# Fitting a nanobody to an ASCH domain

How do you grip a surface where greasy side chains sit among charged groups, and where a helix lies beside loops with backbone available for hydrogen bonding? A binder has to cover the nonpolar parts without stranding polar groups away from water. That is the problem posed by our target, an ASCH domain-containing protein from Comamonadaceae.

Here is the target: MKALSVRQPWAWLIVNGYKPVENRTWETLYRGPVLMHASKTMTAADFEACQIFLASDPLTRHLVDVLPQPLYLPRGGIVGRADVVACQRAHESPFFVGPFGHVLANARPLPFTPLTGRLGYFNASGVWS

And here is our starting nanobody: EVQLVESGGGLVQPGGSLRLSCAASGFTDSSSEMSWVRQAPGKGLEWVATISQSGDKKDYVDSVKGRFTISRDNAKKSLYLQMNSLRAEDTAVYYCAKLDYGGGVTASRGQGTLVTVSS

The two are predicted to dock like this:
Amino acid sequence: MKALSVRQPWAWLIVNGYKPVENRTWETLYRGPVLMHASKTMTAADFEACQIFLASDPLTRHLVDVLPQPLYLPRGGIVGRADVVACQRAHESPFFVGPFGHVLANARPLPFTPLTGRLGYFNASGVWS
Amino acid sequence: EVQLVESGGGLVQPGGSLRLSCAASGFTDSSSEMSWVRQAPGKGLEWVATISQSGDKKDYVDSVKGRFTISRDNAKKSLYLQMNSLRAEDTAVYYCAKLDYGGGVTASRGQGTLVTVSS
Repeated sequence: MKALSVRQPWAWLIVNGYKPVENRTWETLYRGPVLMHASKTMTAADFEACQIFLASDPLTRHLVDVLPQPLYLPRGGIVGRADVVACQRAHESPFFVGPFGHVLANARPLPFTPLTGRLGYFNASGVWS
Repeated sequence: EVQLVESGGGLVQPGGSLRLSCAASGFTDSSSEMSWVRQAPGKGLEWVATISQSGDKKDYVDSVKGRFTISRDNAKKSLYLQMNSLRAEDTAVYYCAKLDYGGGVTASRGQGTLVTVSS
């Protein structure tokens, strides 16, 4: 199964169904299931950037209060799954900043499984629950 | 390296006014949204206002609408917050913030400027 590495707290927002699109500078033709991998690195500045992003739009502002504190955000492994259903240069979600949106559906959290991340869509061909 | 320096804070009575400034330097692209955020003592970070790259779209948290005005001068790489009809609840450290979207979402902010609204 393919995996995609995303920094926290953005990975948490994806797997809990709040963020339906992942922004990348590159287009993908991949469609199908994807494991959501939380990147190993998340600085205090990374977390603050997400807070400012969420707060700056009325459609996402309430999510600042739901976001777990950094200590409770798992990093360096699989945190959930979704389905890649499209790749678009426009999307209605306030989470879309482009230039390409990898559109996600059916997101759900999974038990954390440590794994070294890789660039792009990478193979995590183990048996996952 | 992006540097942001806030200024213009101080002690003011309820109903008073202050104008905050933010000087930006050290970046090659002036095309980002800019925001003011604040942190009251013992509280979390609260978003105050955002202005688009061109300055044509502005948004504010409801508690400051009609009292605060965000503006920018792209030639001077400066961001402003005009604060009128100040209330005790506006007491906070105010930060300007810049979001960057190249290769992910990052933010830069300065050291902040303290605004105290007290009789």

Residues are numbered sequentially along each chain, without an antibody numbering scheme. Every structure and outcome we discuss comes from comparing computed models, and none is measured. Each round makes replacements in the best design so far, the incumbent.

## 1. A97M/L99P

We begin with A97M/L99P in the binder's CDR3, and predicted binding is weaker. Neither Ala97 nor Leu99 holds a consistent contact with the target beforehand, and the variant cannot be placed reliably. Proline may distort the loop by restricting its backbone, but we cannot separate its effect from methionine's. The starting design remains the incumbent.

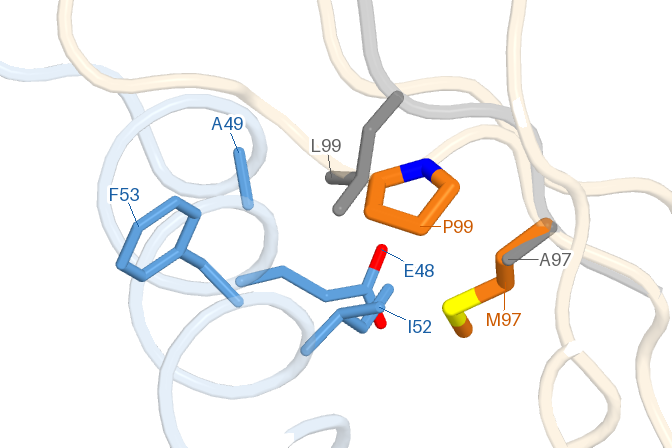
A97M/L99P is laid onto the earlier pose beside target Glu48, Ala49, Ile52 and Phe53, with old side chains gray, new ones orange and target residues blue. The close-ups each come from a single predicted structure, whose polar contacts are dashed; the discussion ignores those that don't recur across predictions.

## 2. A97Y

With A97Y, the nanobody is predicted to bind far more tightly. Where alanine makes no lasting contact, Tyr97 hydrogen-bonds to target Glu48 and rests against target Ile52. Tyrosine seems to suit this mixed stretch of helix, offering a ring for nonpolar surface and a hydroxyl for a polar partner.

The pose also shifts, bringing binder Leu45 against target Glu48 and binder Thr50 against target Ser56, so the benefit may extend beyond one side chain. We carry A97Y forward.

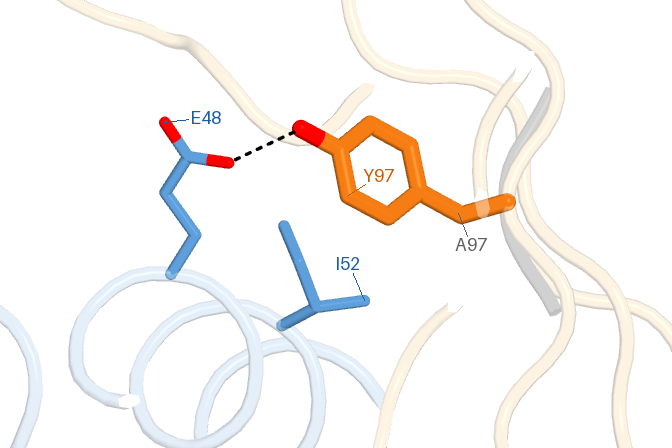
A97Y is shown with target Glu48 and Ile52.

## 3. D29F

D29F, in CDR1, underperforms the incumbent in silico. Neither the aspartate nor the phenylalanine engages the target consistently, so the new ring has no evident partner. Binder Trp47 does gain contact with target Ile52, but the contacts leave the loss unexplained. We keep Asp29.

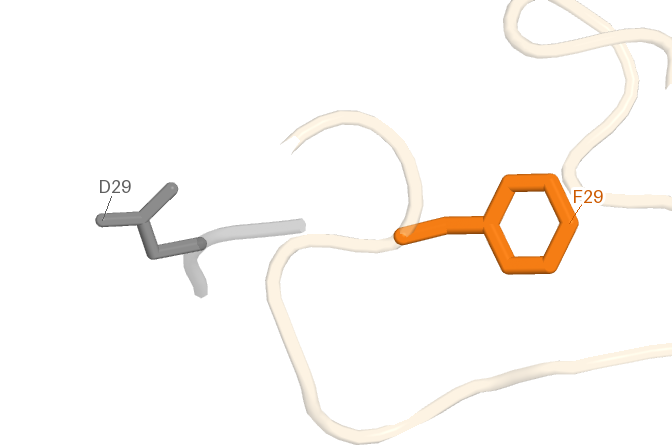
D29F is shown with the old binder laid onto the new pose and no target residue near enough to draw.

## 4. G103S

Back in CDR3, G103S is predicted to weaken binding. The backbone of binder Gly103 hydrogen-bonds to the backbone of target Gly98, and serine loses that bond without finding another contact. Glycine permits close approaches and backbone angles that other residues find difficult, and this meeting of two loops probably needs that freedom. Gly103 stays.

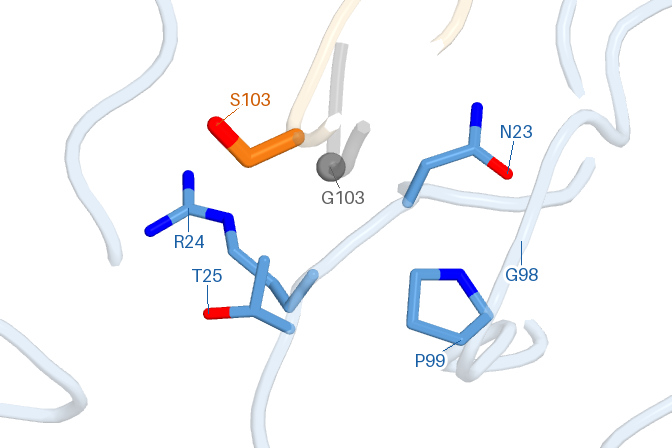
G103S is shown with target Asn23, Arg24, Thr25, Gly98 and Pro99.

## 5. E33S/T50N

Now take E33S/T50N: predicted binding is essentially unchanged. In CDR1, Glu33 only grazes target Ser56, and serine gives up that touch. In CDR2, Asn50 lies against the same Ser56, as threonine does, while binder Tyr97 adds packing against target Glu48. These polar exchanges appear tolerable together, but the incumbent stands.

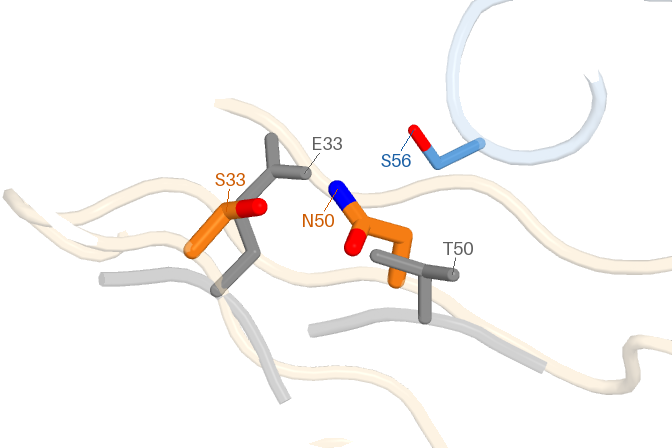
E33S/T50N is shown with target Ser56.

## 6. V105G

For V105G in CDR3, predicted binding is much weaker. Binder Val105 nestles against target Trp10 and Phe53, a contact present from the start. With glycine, the model finds no dependable arrangement of the complex. Removing the branched side chain probably uncovers those aromatic rings and may also loosen the loop. We retain valine.

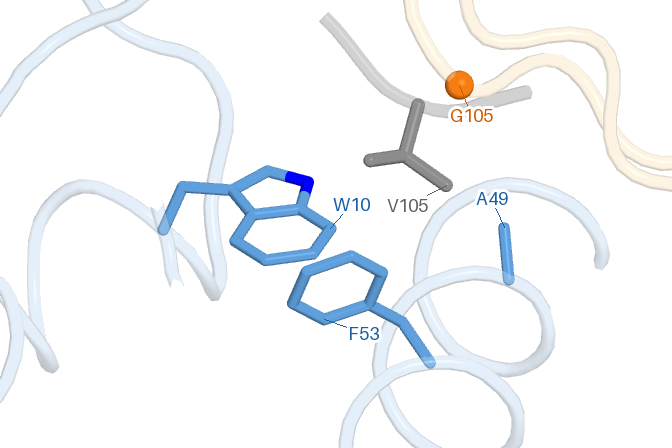
V105G is laid onto the earlier pose beside target Trp10, Ala49 and Phe53.

## 7. V105F

At the same position, V105F is predicted to bind far more weakly than the incumbent. Valine's contacts with target Trp10 and Phe53 again give way to an uncertain pose. Phenylalanine is amply hydrophobic, so alongside the glycine result this suggests a requirement for size: enough to reach the rings without crowding them. Val105 stays.

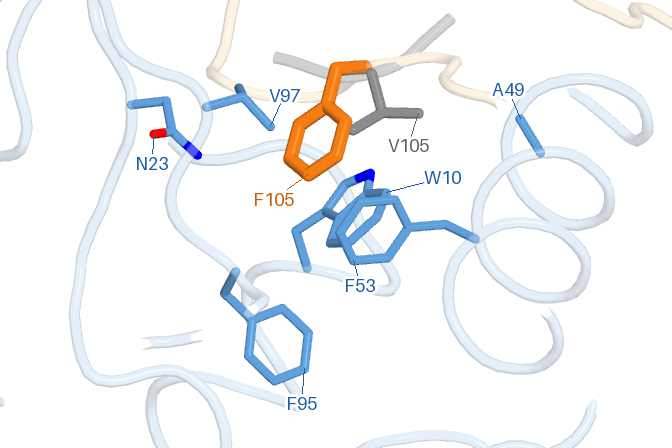
V105F is shown with target Trp10, Asn23, Ala49, Phe53, Phe95 and Val97.

## 8. Y97A/V105I

When we combine Y97A/V105I, predicted binding is reduced. Binder Ile105 preserves the contacts with target Trp10 and Phe53, as we might expect of valine's close relative. Binder Ala97, however, loses the hydrogen bond to target Glu48 and only brushes Ile52. Given round 2, the missing tyrosine is the likelier cause, although isoleucine is not tested alone on this incumbent. Neither replacement is kept.

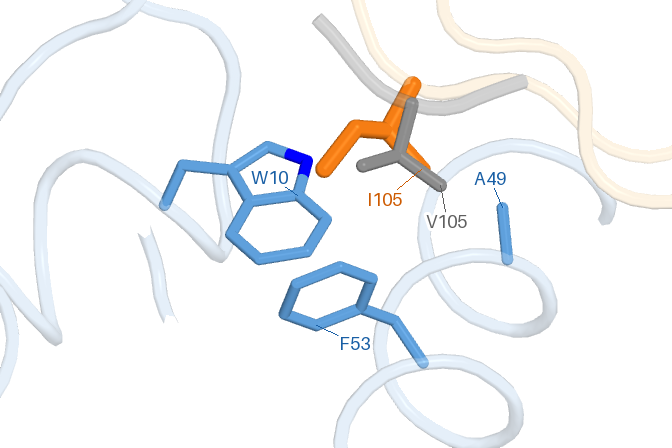
V105I is shown with target Trp10, Ala49 and Phe53.

## 9. Y101F/G102S

The CDR3 pair Y101F/G102S underperforms by a wide margin in silico. In the incumbent, Tyr101 lies against target Phe53 and Val97, while Gly102 skims target Thr25, Gly98 and Pro99. The variant has no trustworthy pose from which to read contacts. One replacement removes a hydroxyl and the other adds a side chain close to the target's loops, and this round alone cannot tell us which matters. The incumbent holds.

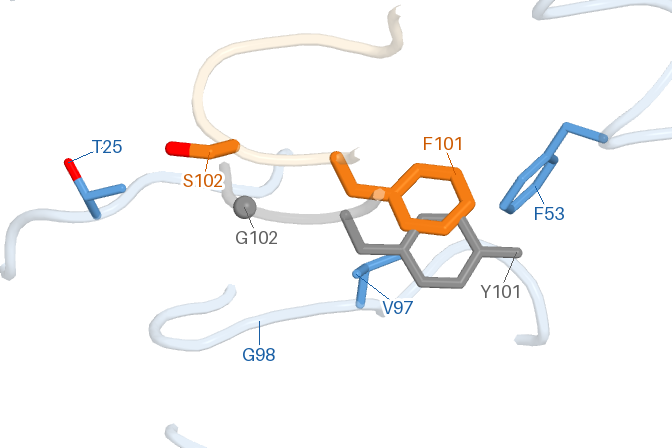
Y101F/G102S is shown with target Thr25, Phe53, Val97 and Gly98.

## 10. G103Q

G103Q gives weaker predicted binding. Like serine, glutamine loses the backbone hydrogen bond to target Gly98 and establishes nothing lasting in return. A short polar side chain and a longer one now behave alike, which suggests that the difficulty is having a side chain here at all. We keep glycine.

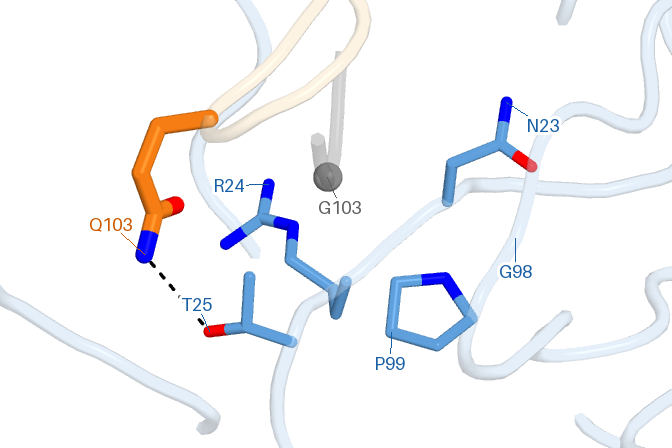
G103Q is shown with target Asn23, Arg24, Thr25, Gly98 and Pro99.

## 11. T50Y

In CDR2, T50Y is predicted to weaken binding sharply. Both threonine and tyrosine sit against target Ser56, so the contacts do not explain the drop. Since asparagine is tolerated in round 5, alongside E33S, we might infer that this spot accommodates a compact residue more easily than a bulky ring. Thr50 remains.

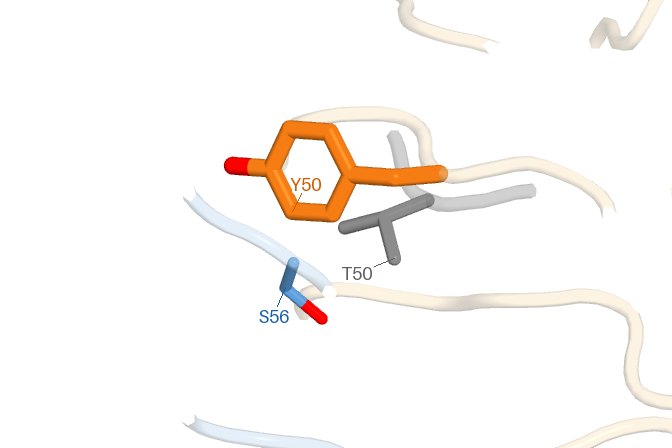
T50Y is shown with target Ser56.

## 12. S35N/D100S

With S35N/D100S, predicted binding is stronger. In CDR1, position 35 trades a glancing contact with target Ile52 for one with Ser56. In CDR3, neither Asp100 nor Ser100 has a persistent target partner.

The clearer changes lie elsewhere. Binder Leu45 and Trp47 both close onto target Ile52, while binder Thr50 leaves target Ser56 and binder Tyr97 loses its hydrogen bond to target Glu48. Better burial of Ile52 may outweigh those losses, though we cannot credit either replacement individually. Both join A97Y in the new incumbent.

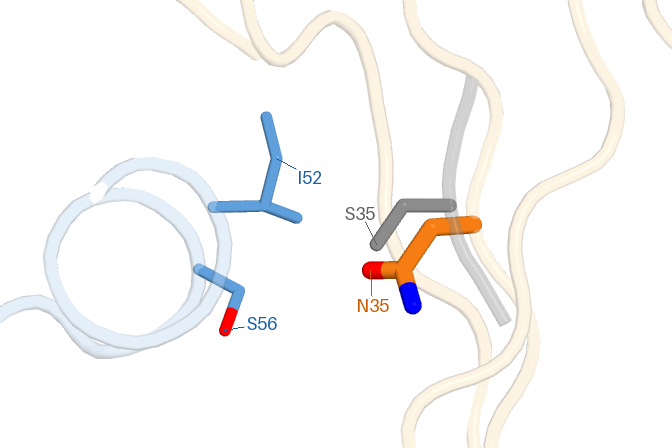
S35N is shown with target Ile52 and Ser56.

## 13. Y101F

Y101F on its own leaves predicted binding about the same. Phenylalanine meets target Phe53 and Val97 just as tyrosine does, so the hydroxyl seems dispensable. That points toward G102S as the source of the loss in round 9, with the caution that the incumbent has since changed. We stay with Tyr101.

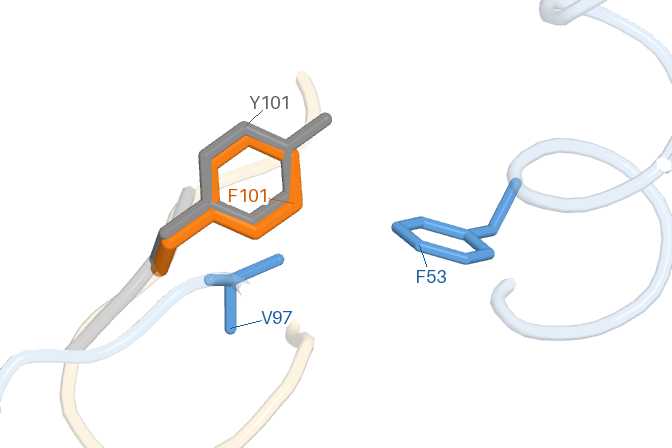
Y101F is shown with target Phe53 and Val97.

## 14. Y97N/G104Y

The Y97N/G104Y variant is predicted to bind more weakly. In this incumbent, Tyr97 hydrogen-bonds to the backbone of target Ala49 and leans on Ile52, while binder Gly104 lightly touches target Asn23, Val97 and Gly98.

The variant adopts a different pose, with binder Asn97 against target Val97 and binder Tyr104 against target Val6 and Arg7. Losing one ring or inserting the other could drive that rearrangement, and the new contacts apparently do not compensate. Neither replacement goes forward.

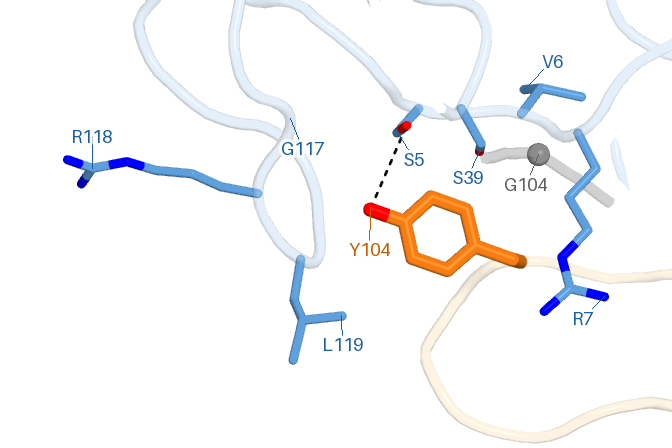
G104Y is shown near target Ser5, Val6, Arg7, Ser39, Gly117, Arg118 and Leu119, with the old binder laid onto the new pose.

## 15. Y97A/G103S

For Y97A/G103S, predicted binding is reduced. Binder Ala97 gives up the hydrogen bond to target Ala49 and keeps only a faint contact with Ile52. Binder Ser103 loses the backbone bond to target Gly98. Rounds 2 and 4 suggest that both replacements contribute, in shares we cannot assign. The incumbent is retained.

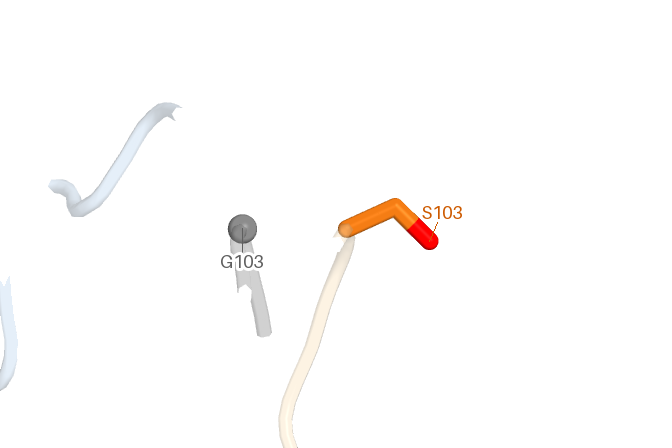
G103S is shown with the old binder laid onto the new pose and no target residue within drawing range.

## What the target asks of a binder

The best design overall comes from round 12 and carries S35N/A97Y/D100S. It is predicted to bind far more tightly than the start, and its interface is modelled with confidence.

Here is its sequence: EVQLVESGGGLVQPGGSLRLSCAASGFTDSSSEMNWVRQAPGKGLEWVATISQSGDKKDYVDSVKGRFTISRDNAKKSLYLQMNSLRAEDTAVYYCYKLSYGGGVTASRGQGTLVTVSS

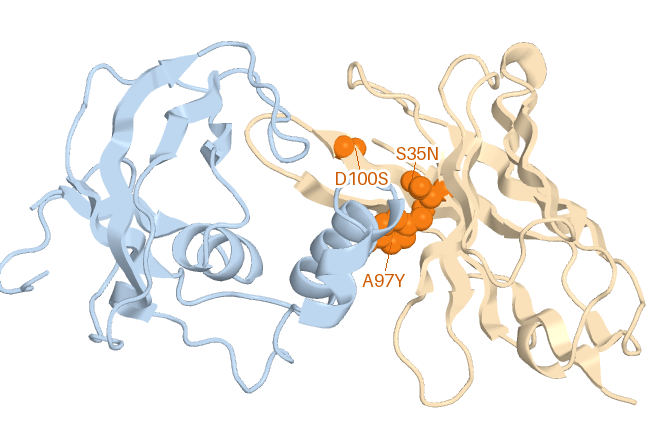
The whole complex is shown with the target pale blue, the binder pale orange and the S35N/A97Y/D100S side chains as orange spheres.

The predictions favor a nonpolar cover over target Ile52 and Phe53. The binder's framework residues Val37, Leu45 and Trp47 gather around Ile52 with Tyr97 and Leu99 from CDR3, while binder Leu99, Tyr101 and Val105 meet Phe53. Binder Trp47 also reaches target Ala55, Ser56 and Arg61. Salt bridges flank this patch, from binder Asp59 to target Arg61 and from binder Arg109 to target Glu48, although no round tests them.

Within the binder's CDR3, the models prefer tyrosine at 97, for packing plus a hydrogen bond, and accept either tyrosine or phenylalanine at 101. They favor glycine at 103, for the backbone bond to target Gly98, and probably at 102 as well. Position 105 suits a compact, branched hydrophobe such as valine against target Trp10 and Phe53. Binder Asn35 and Ser100 are favored as a pair.

The predictions argue against aromatic bulk at binder positions 29, 50 and 105, against stripping the side chain from 97 or 105, and against adding side chains where CDR3's glycines approach the target's backbone.